Design review of a nanobody against a Rhodobacterales beta barrel protein

The target was a transferrin-binding protein B C-lobe/N-lobe beta barrel domain-containing protein from Rhodobacterales.

Target sequence: MRILPVSVLLLSAAAMSACETTQDQATMSGFTSPSSTGRISGDLSGNPVVPIIDEDGDGFSFTAGSVSGEGLKAVAGLVAGTDVSFRPSVGSASYDGVYALTYVDDISLDNGYIRGERDATSGAITLTADFARGTLVSSNSPVTVNGKLDGRDLSGTVSYRGVNGQLDGLVGGDKTVGAFHGNNANLIYAGGFIAYRE

Starting nanobody, numbered sequentially along the chain: QVQLQESGGGLVQAGGSLRLSCAASRSIDDFLKTNWYRQPPGMQRELVATIFSFDRTVYADSVKGRFTISRDRARNTVYLQMNSLKPEDTGVYYCNAIIKDDDDFDFELYWGQGTQVTVSS

A model of the two together, with the target as the first chain:
Amino acid sequence: MRILPVSVLLLSAAAMSACETTQDQATMSGFTSPSSTGRISGDLSGNPVVPIIDEDGDGFSFTAGSVSGEGLKAVAGLVAGTDVSFRPSVGSASYDGVYALTYVDDISLDNGYIRGERDATSGAITLTADFARGTLVSSNSPVTVNGKLDGRDLSGTVSYRGVNGQLDGLVGGDKTVGAFHGNNANLIYAGGFIAYRE
Amino acid sequence: QVQLQESGGGLVQAGGSLRLSCAASRSIDDFLKTNWYRQPPGMQRELVATIFSFDRTVYADSVKGRFTISRDRARNTVYLQMNSLKPEDTGVYYCNAIIKDDDDFDFELYWGQGTQVTVSS
């Protein structure tokens, strides 16, 4: 049985802001600083939060929803205490793991109210690091990762459903953990990945 | 809505074996992460074993080499094979999973109700 997406009526005070702004200005994404248990504070804290935390306490959290006076927002971040081992300076590695993200699509501006349909997805992801070049790239995933390494620090870009986004995280000799977000007028998303060297 | 049901617990002598089952009401292909926890008498619940959707398995140090987590996608079931059981393995064993079900708007954490394991000396 195919379940039709349930329309989430995200009615907020942002509707007054949307009367003065375009749909593009009323859709946002960003990084956040989740607690060690994955809690995300702020205006979005009442929305479902998805913490993905391994047995070492390393991981990421993400959520999406409406923000009173601001529109639609998606946020993600690494949970507090996330860390990785020292990584090699040469060679390459392959990390296998999982990505997960939430998104809002079917976004429209109706009588000053911004509306959208929230859903989520997850799947396998393979990440390949080239330590000499300082790159991390994904395969086997609808989330395209183009990461840049500086020591253990991971930055760079992602793309999901053709929408460009930002990446922040860590790459070590044992695992990589990243958080990402992206937006345009028609799609916002936020999520992360955790993957382990095999 | 997803339901998880543990079974396979019971009374066993030290050195014995049990296999726990965590049967899901839906395909486990949508399970991002499945865990087994145990709650010893009078103690807090503790993680025992994990299986990820990409088949990584991780074990608590206290059970490494004795316990094996696995799954059977055709039966929508995650197993915990427990060998060389010790009295300190006694407790209520729970499975949980992080799932995005077609009926849900977000990932949800689902718990089973638990199954008792008692290991006598």
């Amino acid at each position: 049985m195919r379940i039709l997406p349930v329309s989430v009526l995200l009615l907020s005070a942002a509707a007054m802001s949307a009367c003065e702004t375009t749909q593009d200005q009323a859709t946002m994404s960003g990084f956040t600083s989740p607690s060690s248990t994955g809690r995300i504070s702020g205006d979005l804290s009442g929305n479902p939060v998805v913490p993905i935390i391994d047995e070492d306490g390393d991981g990421f959290s993400f959520t999406a929803g409406s923000v009173s006076g601001e529109g639609l927002k998606a946020v993600a971040g690494l949970v507090a205490g996330t860390d990785v081992s020292f990584r090699p300076s040469v060679g390459s590695a392959s990390y296998d793991g999982v990505y997960a993200l939430t998104y809002v699509d079917d976004i429209s501006l109706d009588n000053g109210y911004i509306r959208g349909e929230r859903d989520a997805t997850s799947g396998a992801i393979t990440l390949t690091a080239d330590f000499a070049r300082g790159t991390l790239v994904s395969s086997n995933s609808p989330v395209t990762v183009n990461g840049k390494l500086d020591g253990r620090d991971l930055s760079g870009t992602v793309s999901y459903r053709g929408v460009n986004g930002q990446l922040d995280g860590l790459v070590g000799g044992d695992k990589t953990v990243g958080a990402f977000h992206g937006n345009n007028a028609n799609l916002i998303y936020a999520g992360g990945f955790i993957a382990y060297r095999e | 809505q997803v339901q998880l049901q543990e079974s396979g617990g019971g009374l066993v002598q030290a050195g014995g074996s049990l296999r726990l089952s965590c049967a899901a009401s839906r395909s486990i292909d949508d399970f991002l992460k499945t865990n087994w926890y145990r709650q010893p008498p009078g103690m807090q619940r503790e993680l025992v074993a994990t299986i990820f959707s990409f088949d990584r398995t991780v074990y608590a140090d206290s059970v490494k080499g004795r316990f094996t987590i696995s799954r059977d996608r055709a039966r929508n079931t995650v197993y915990l094979q427990m060998n060389s059981l010790k009295p300190e393995d006694t407790g209520v064993y729970y499975c949980n999973a992080i799932i995005k079900d077609d009926d849900d708007f977000d990932f949800e954490l689902y718990w089973g109700q638990g199954t008792q394991v008692t290991v006598s000396s």

All structures and binding outcomes here were computed predictions, and none was measured in an assay.

The first trial was F107L, in the binder's CDR3, where F107 lay against the target's V50, F62, A100, A120, T121 and S122. Predicted binding was far looser than for the starting design, and the edit was dropped. The variant could not be placed reliably on the target. Leucine probably lacked the broad, flat face needed to cover this patch.

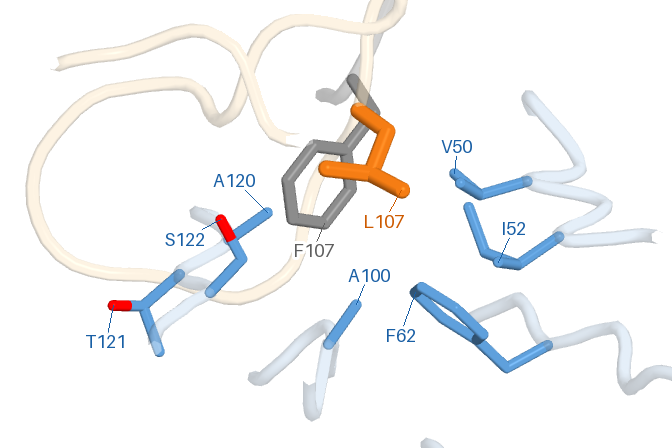
F107L overlaid on the earlier design near target F62, A100 and A120 to S122, with the old side chain gray, the new one orange and target residues blue. These views use one predicted model apiece and draw its polar contacts as dashes; the text counts only contacts that most of the models share.

Next came I98L, at a CDR3 residue that touched the target's I52. Carrying it, the binder was probably much weaker, so I98 stayed. No dependable bound arrangement emerged. The two side chains are equally large, which suggests that isoleucine's branching close to the backbone mattered.

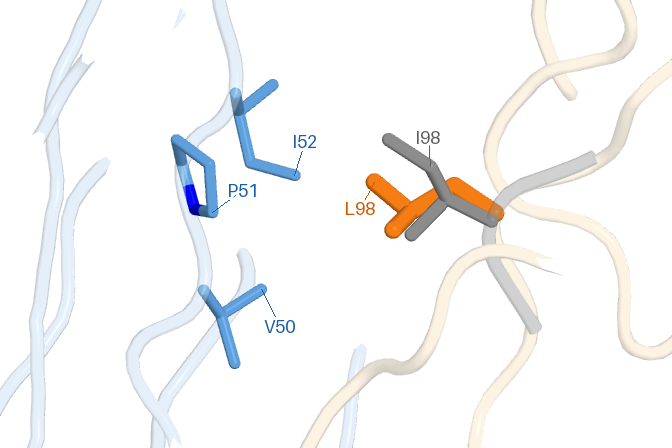
I98L overlaid on the earlier design, beside target V50, P51 and I52.

K100Y replaced a CDR3 lysine that formed a salt bridge with the target's D119 and rested against A120. The edit was predicted to improve binding, and this became the best design so far. Y100 hydrogen-bonded to D119 and lay against both D119 and A120. Elsewhere, binder F105 gained contact with D119, while binder F107 lost the target's V50. The ring may have added contact surface while its hydroxyl preserved a polar link.

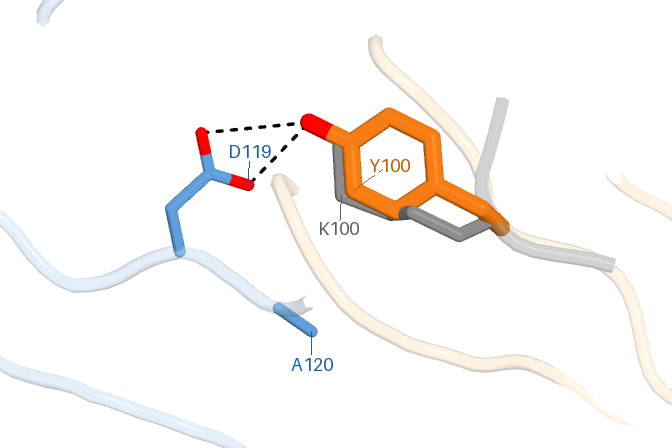
K100Y with target D119 and A120.

Y100Q then exchanged that tyrosine, with its contacts to target D119 and A120, for glutamine. Modelled binding was far looser than for the best design so far, and the edit was discarded. The variant's position on the target was uncertain. Glutamine can donate hydrogen bonds, but it may have been too short to serve D119 as tyrosine did.

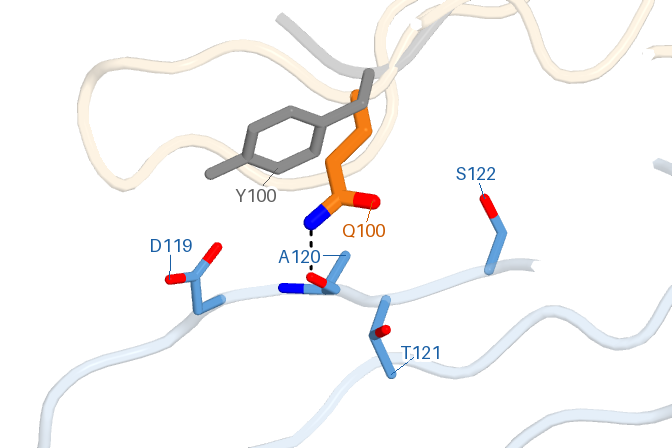
Y100Q with target D119, A120, T121 and S122.

D106E lengthened a CDR3 aspartate that hydrogen-bonded to the target's N47 and formed a salt bridge with R118. With glutamate there, the binder was expected to be much weaker, so D106 remained. No trustworthy complex was obtained. Since the charge was unchanged, the extra methylene probably upset the placement of the carboxylate or the shape of the loop.

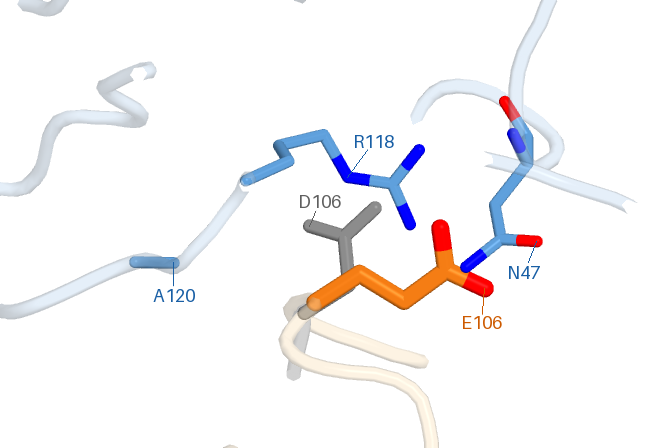
D106E overlaid on the earlier design, near target N47, R118 and A120.

Y100L put leucine in place of the tyrosine bonded to the target's D119 and lying on A120. It was predicted to impair binding severely and was not kept. The binding mode was left unresolved. Leucine offers an aspartate neither a hydrogen bond nor an opposite charge, which may have contributed.

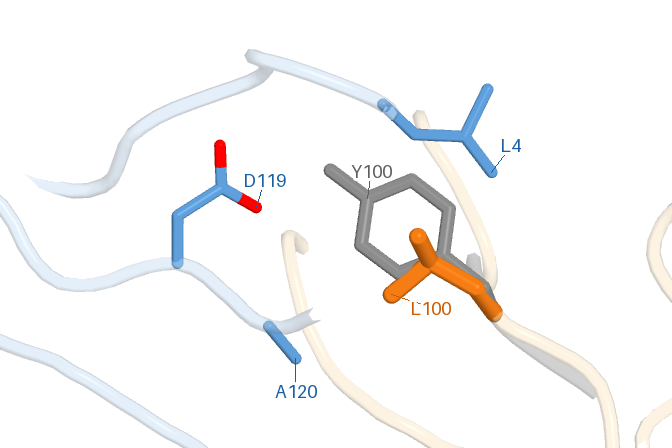
Y100L with target L4, D119 and A120.

F54L moved to CDR2, where F54 touched the target's V98 in the best design so far. Computed binding was far looser, and F54 was retained. The variant found no well-defined seat on the target. In the starting design the ring had also covered target D96, G97 and Y196, and a branched aliphatic group may suit that stretch of strands poorly.

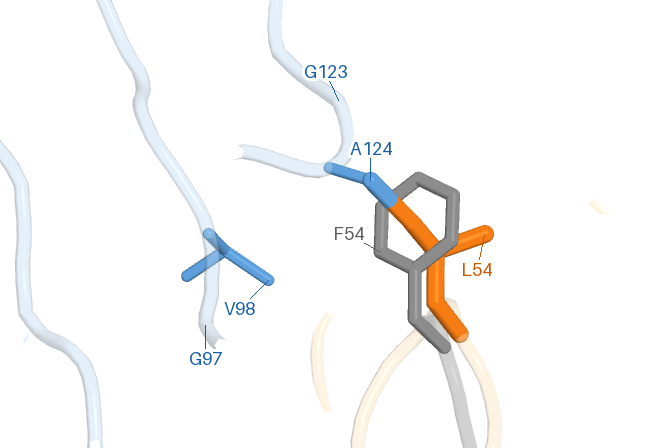
F54L with target G97, V98, G123 and A124.

F54T tried a small polar residue at the same contact with target V98. The resulting binder was probably much weaker too, and was set aside. Again no reliable complex appeared. Threonine presumably gave up too much of the ring's nonpolar surface.

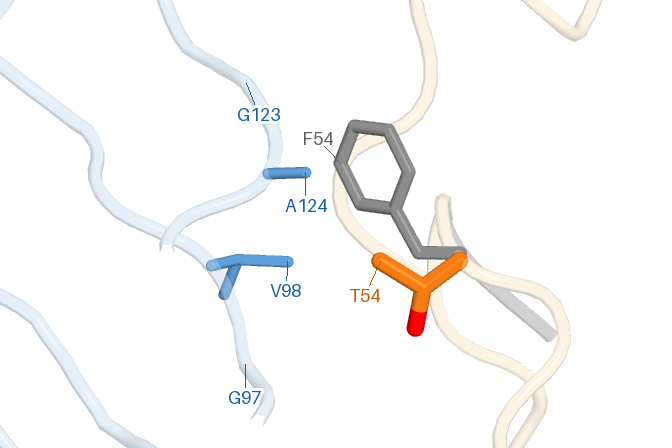
F54T overlaid on the earlier design, near target G97, V98, G123 and A124.

R56H changed a CDR2 arginine that lay along the target's Y196. The edit was predicted to harm binding greatly, so R56 stayed. The variant's placement was doubtful. Histidine is shorter and mostly uncharged, and may have been unable to reproduce arginine's contact with the aromatic ring.

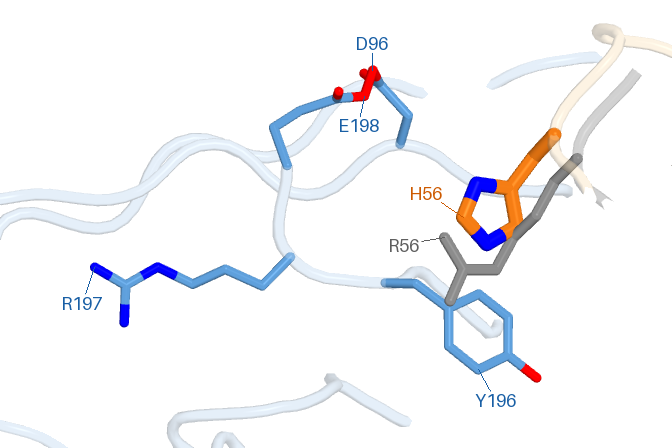
R56H with target D96, Y196, R197 and E198.

D104R reversed the charge of a CDR3 residue whose backbone hydrogen-bonded to the target's R118. Predicted binding was tighter, and the edit joined K100Y in the best design so far. R104 only grazed the target's N47, so its contacts did not explain the gain. One possibility is that removing an acid from this very acidic loop eased repulsion from a target with a net negative charge.

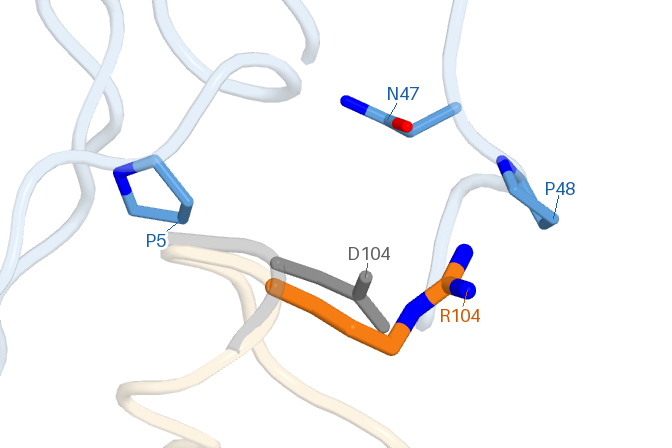
D104R with target P5, N47 and P48.

F54Y added a hydroxyl to the CDR2 ring, which now covered the target's D96, G97, V98 and Y196. Carrying tyrosine, the binder was expected to be much weaker than the best design so far, and the edit was dropped. No credible bound structure resulted. The hydroxyl may have lacked room or a bonding partner. Together with the leucine and threonine variants, this pointed to a specific need for phenylalanine.

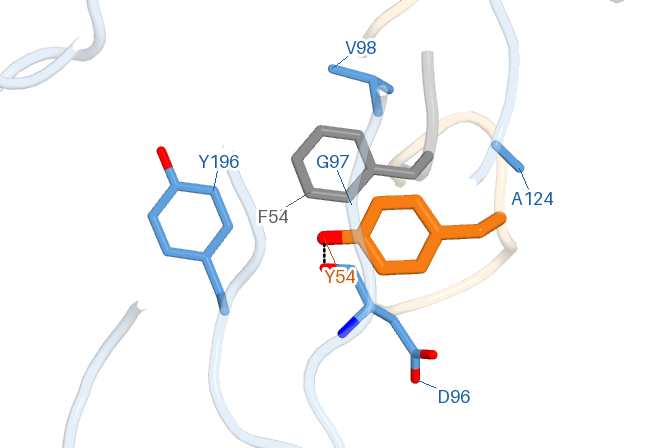
F54Y with target D96, G97, V98, A124 and Y196.

F52W enlarged another CDR2 ring, which at this stage touched only the target's D54. It was predicted to improve binding greatly and was carried forward into the best design so far. W52 kept that contact and also reached the target's I52, V98 and I194. Binder L32 shifted its contact from target S122 to V98. The larger indole probably filled a hydrophobic area that phenylalanine had left poorly covered.

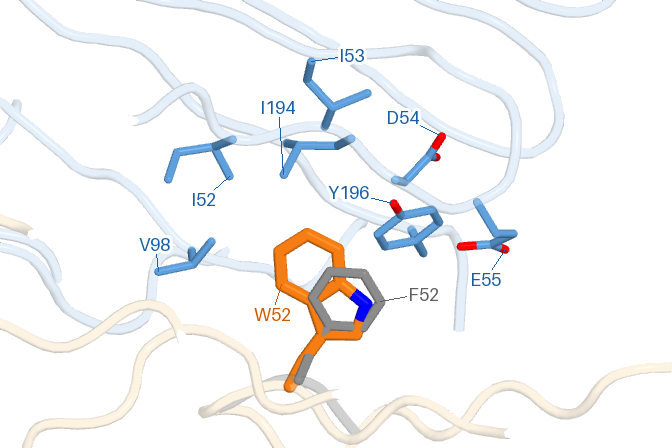
F52W with target I52, D54, V98, I194 and Y196.

V58N made a CDR2 position polar where valine rested against the target's E55. Modelled binding was about level with the best design so far, which kept V58. N58 touched E55 as valine had, without a new hydrogen bond. This contact seemed to depend little on polarity.

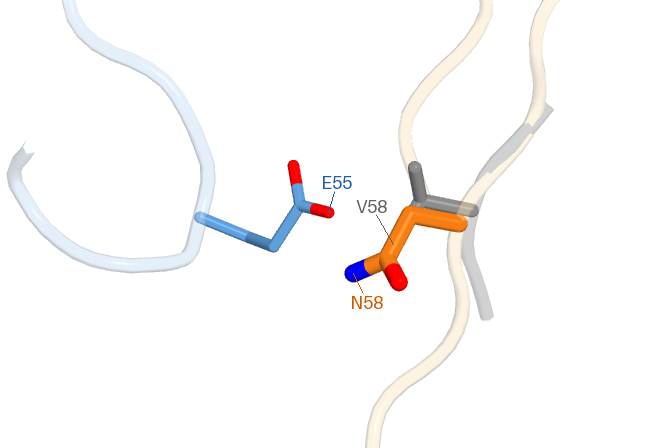
V58N with target E55.

I98A trimmed the CDR3 isoleucine, by then in contact with the target's V50 and I52. The alanine variant was probably a far weaker binder and was not adopted. A98 merely brushed V50 and no longer reached I52. Binder L32 slipped from target V98 to S122, and binder F107 picked up V50. With the earlier leucine result, this suggested that the site needed both isoleucine's bulk and its shape.

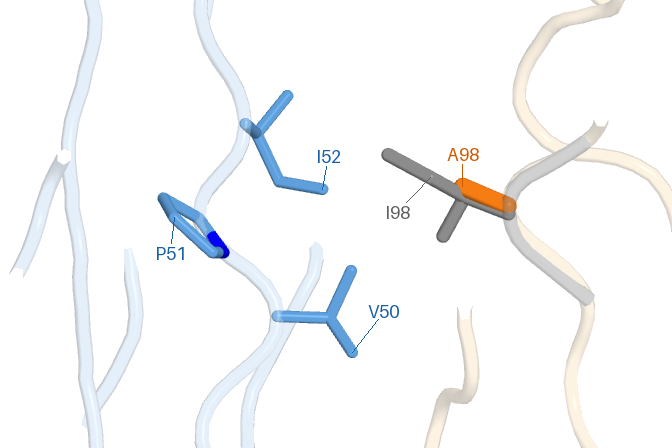
I98A with target V50, P51 and I52.

Y100S shortened the CDR3 tyrosine that hydrogen-bonded to the target's D119 and touched A120. The edit was predicted to impair binding, so Y100 stayed. S100 made only faint contact with target A120 and T121, while binder F107 gained V50. Serine was probably too short to reach D119. Its contacts did not show why it cost less than glutamine or leucine, though those had been tried in an earlier design.

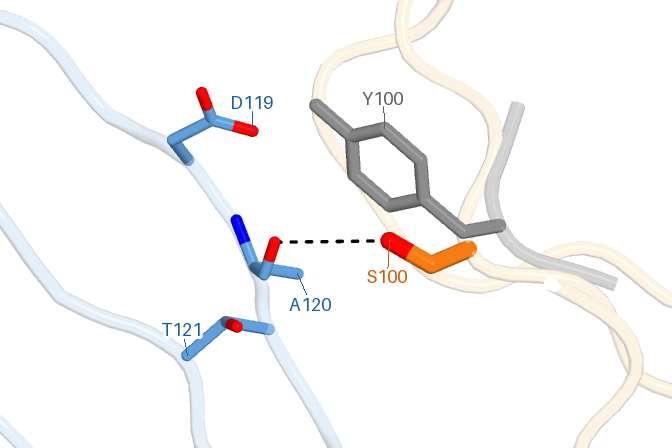
Y100S with target D119, A120 and T121.

Y100K restored the original lysine in place of the tyrosine at target D119 and A120, now with R104 and W52 present in the binder. Computed binding was roughly on par with the best design so far, and Y100 was kept. K100 formed a salt bridge with D119, touched A120 and hydrogen-bonded to its backbone, and binder F107 again gained V50. Either long side chain could apparently satisfy D119, and tyrosine's earlier advantage seemed to depend on the rest of the design.

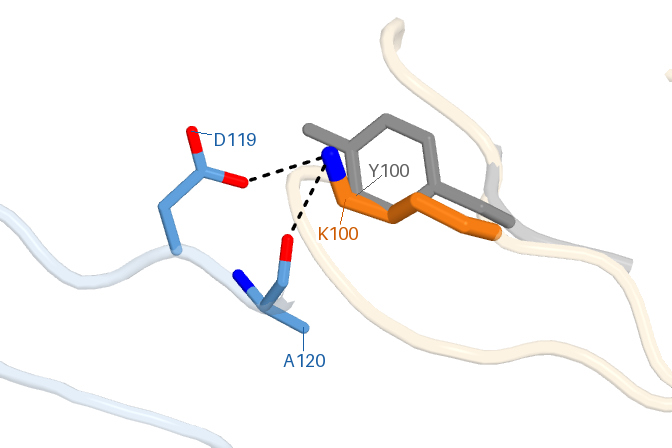
Y100K with target D119 and A120.

L32N placed an amide in CDR1, where leucine lay against the target's I52 and V98. With it, the binder was expected to be much weaker, and L32 was retained. N32 hydrogen-bonded to the target's S122 but lost both nonpolar contacts. That bond probably could not repay the loss of hydrophobic burial.

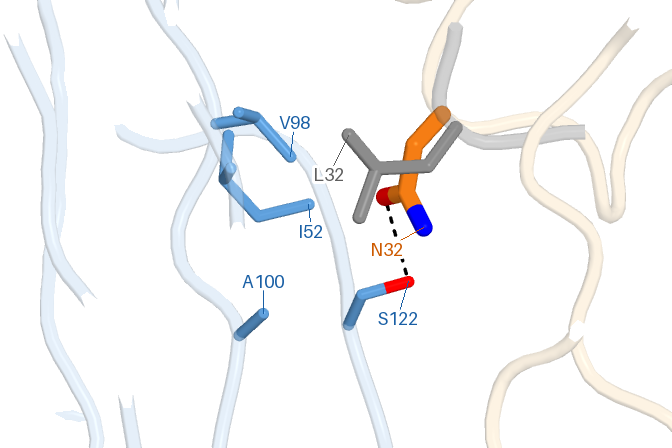
L32N with target I52, V98, A100 and S122.

F105W enlarged a CDR3 ring that rested on the target's D119. It was predicted to leave binding essentially unchanged, so F105 remained. W105 kept the D119 contact and added one with the target's R2. That residue sits at the possibly flexible start of the chain, where extra contact may be worth little.

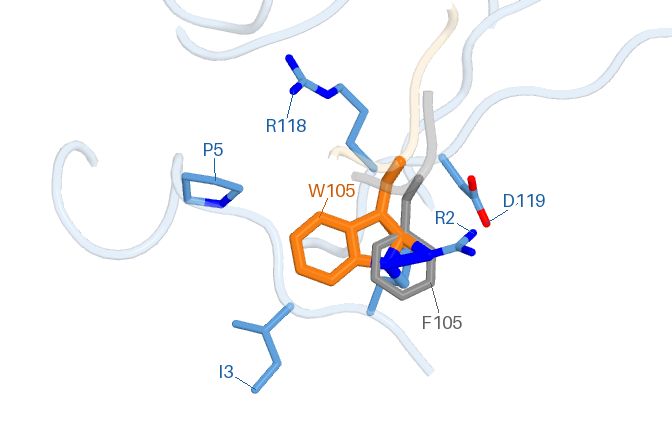
F105W with target R2, R118 and D119.

The best design overall carried F52W, K100Y and D104R. It was predicted to bind far better than the starting design, and its modelled interface was well defined.

Final sequence: QVQLQESGGGLVQAGGSLRLSCAASRSIDDFLKTNWYRQPPGMQRELVATIWSFDRTVYADSVKGRFTISRDRARNTVYLQMNSLKPEDTGVYYCNAIIYDDDRFDFELYWGQGTQVTVSS

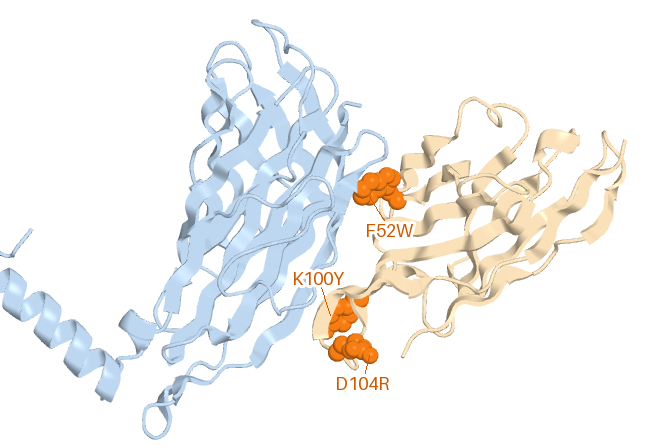
The whole final complex, with the target pale blue, the binder pale orange and the side chains that differ from the start as orange spheres.

On this target, the predictions favored close hydrophobic coverage of the strand residues I52, V98 and I194 and of nearby V50. The binder supplied it with L32, I98 and W52, the source of the largest predicted gain. They also favored phenylalanine at binder position 54, over target D96, G97, V98 and Y196, and at position 107, over target F62, A100 and A120 to S122.

Around that core, the predictions favored a long side chain with a donor at its tip, tyrosine or lysine, at binder position 100 facing target D119. They preferred aspartate at 106 for target R118, and arginine at 56, which in the final design lay on target Y196 and formed a salt bridge with E55. Arginine was preferred to aspartate at 104 for uncertain reasons. Binder K33 hydrogen-bonded to the backbone of target I53 but was never varied, and positions 58 and 105 each tolerated the alternative tried.

The predictions weighed against shrinking the binder's hydrophobic residues, making them polar or shortening the side chain at 100. Even conservative edits such as I98L, F54Y and D106E were heavily disfavored, so exact shape appeared to matter as much as chemical class.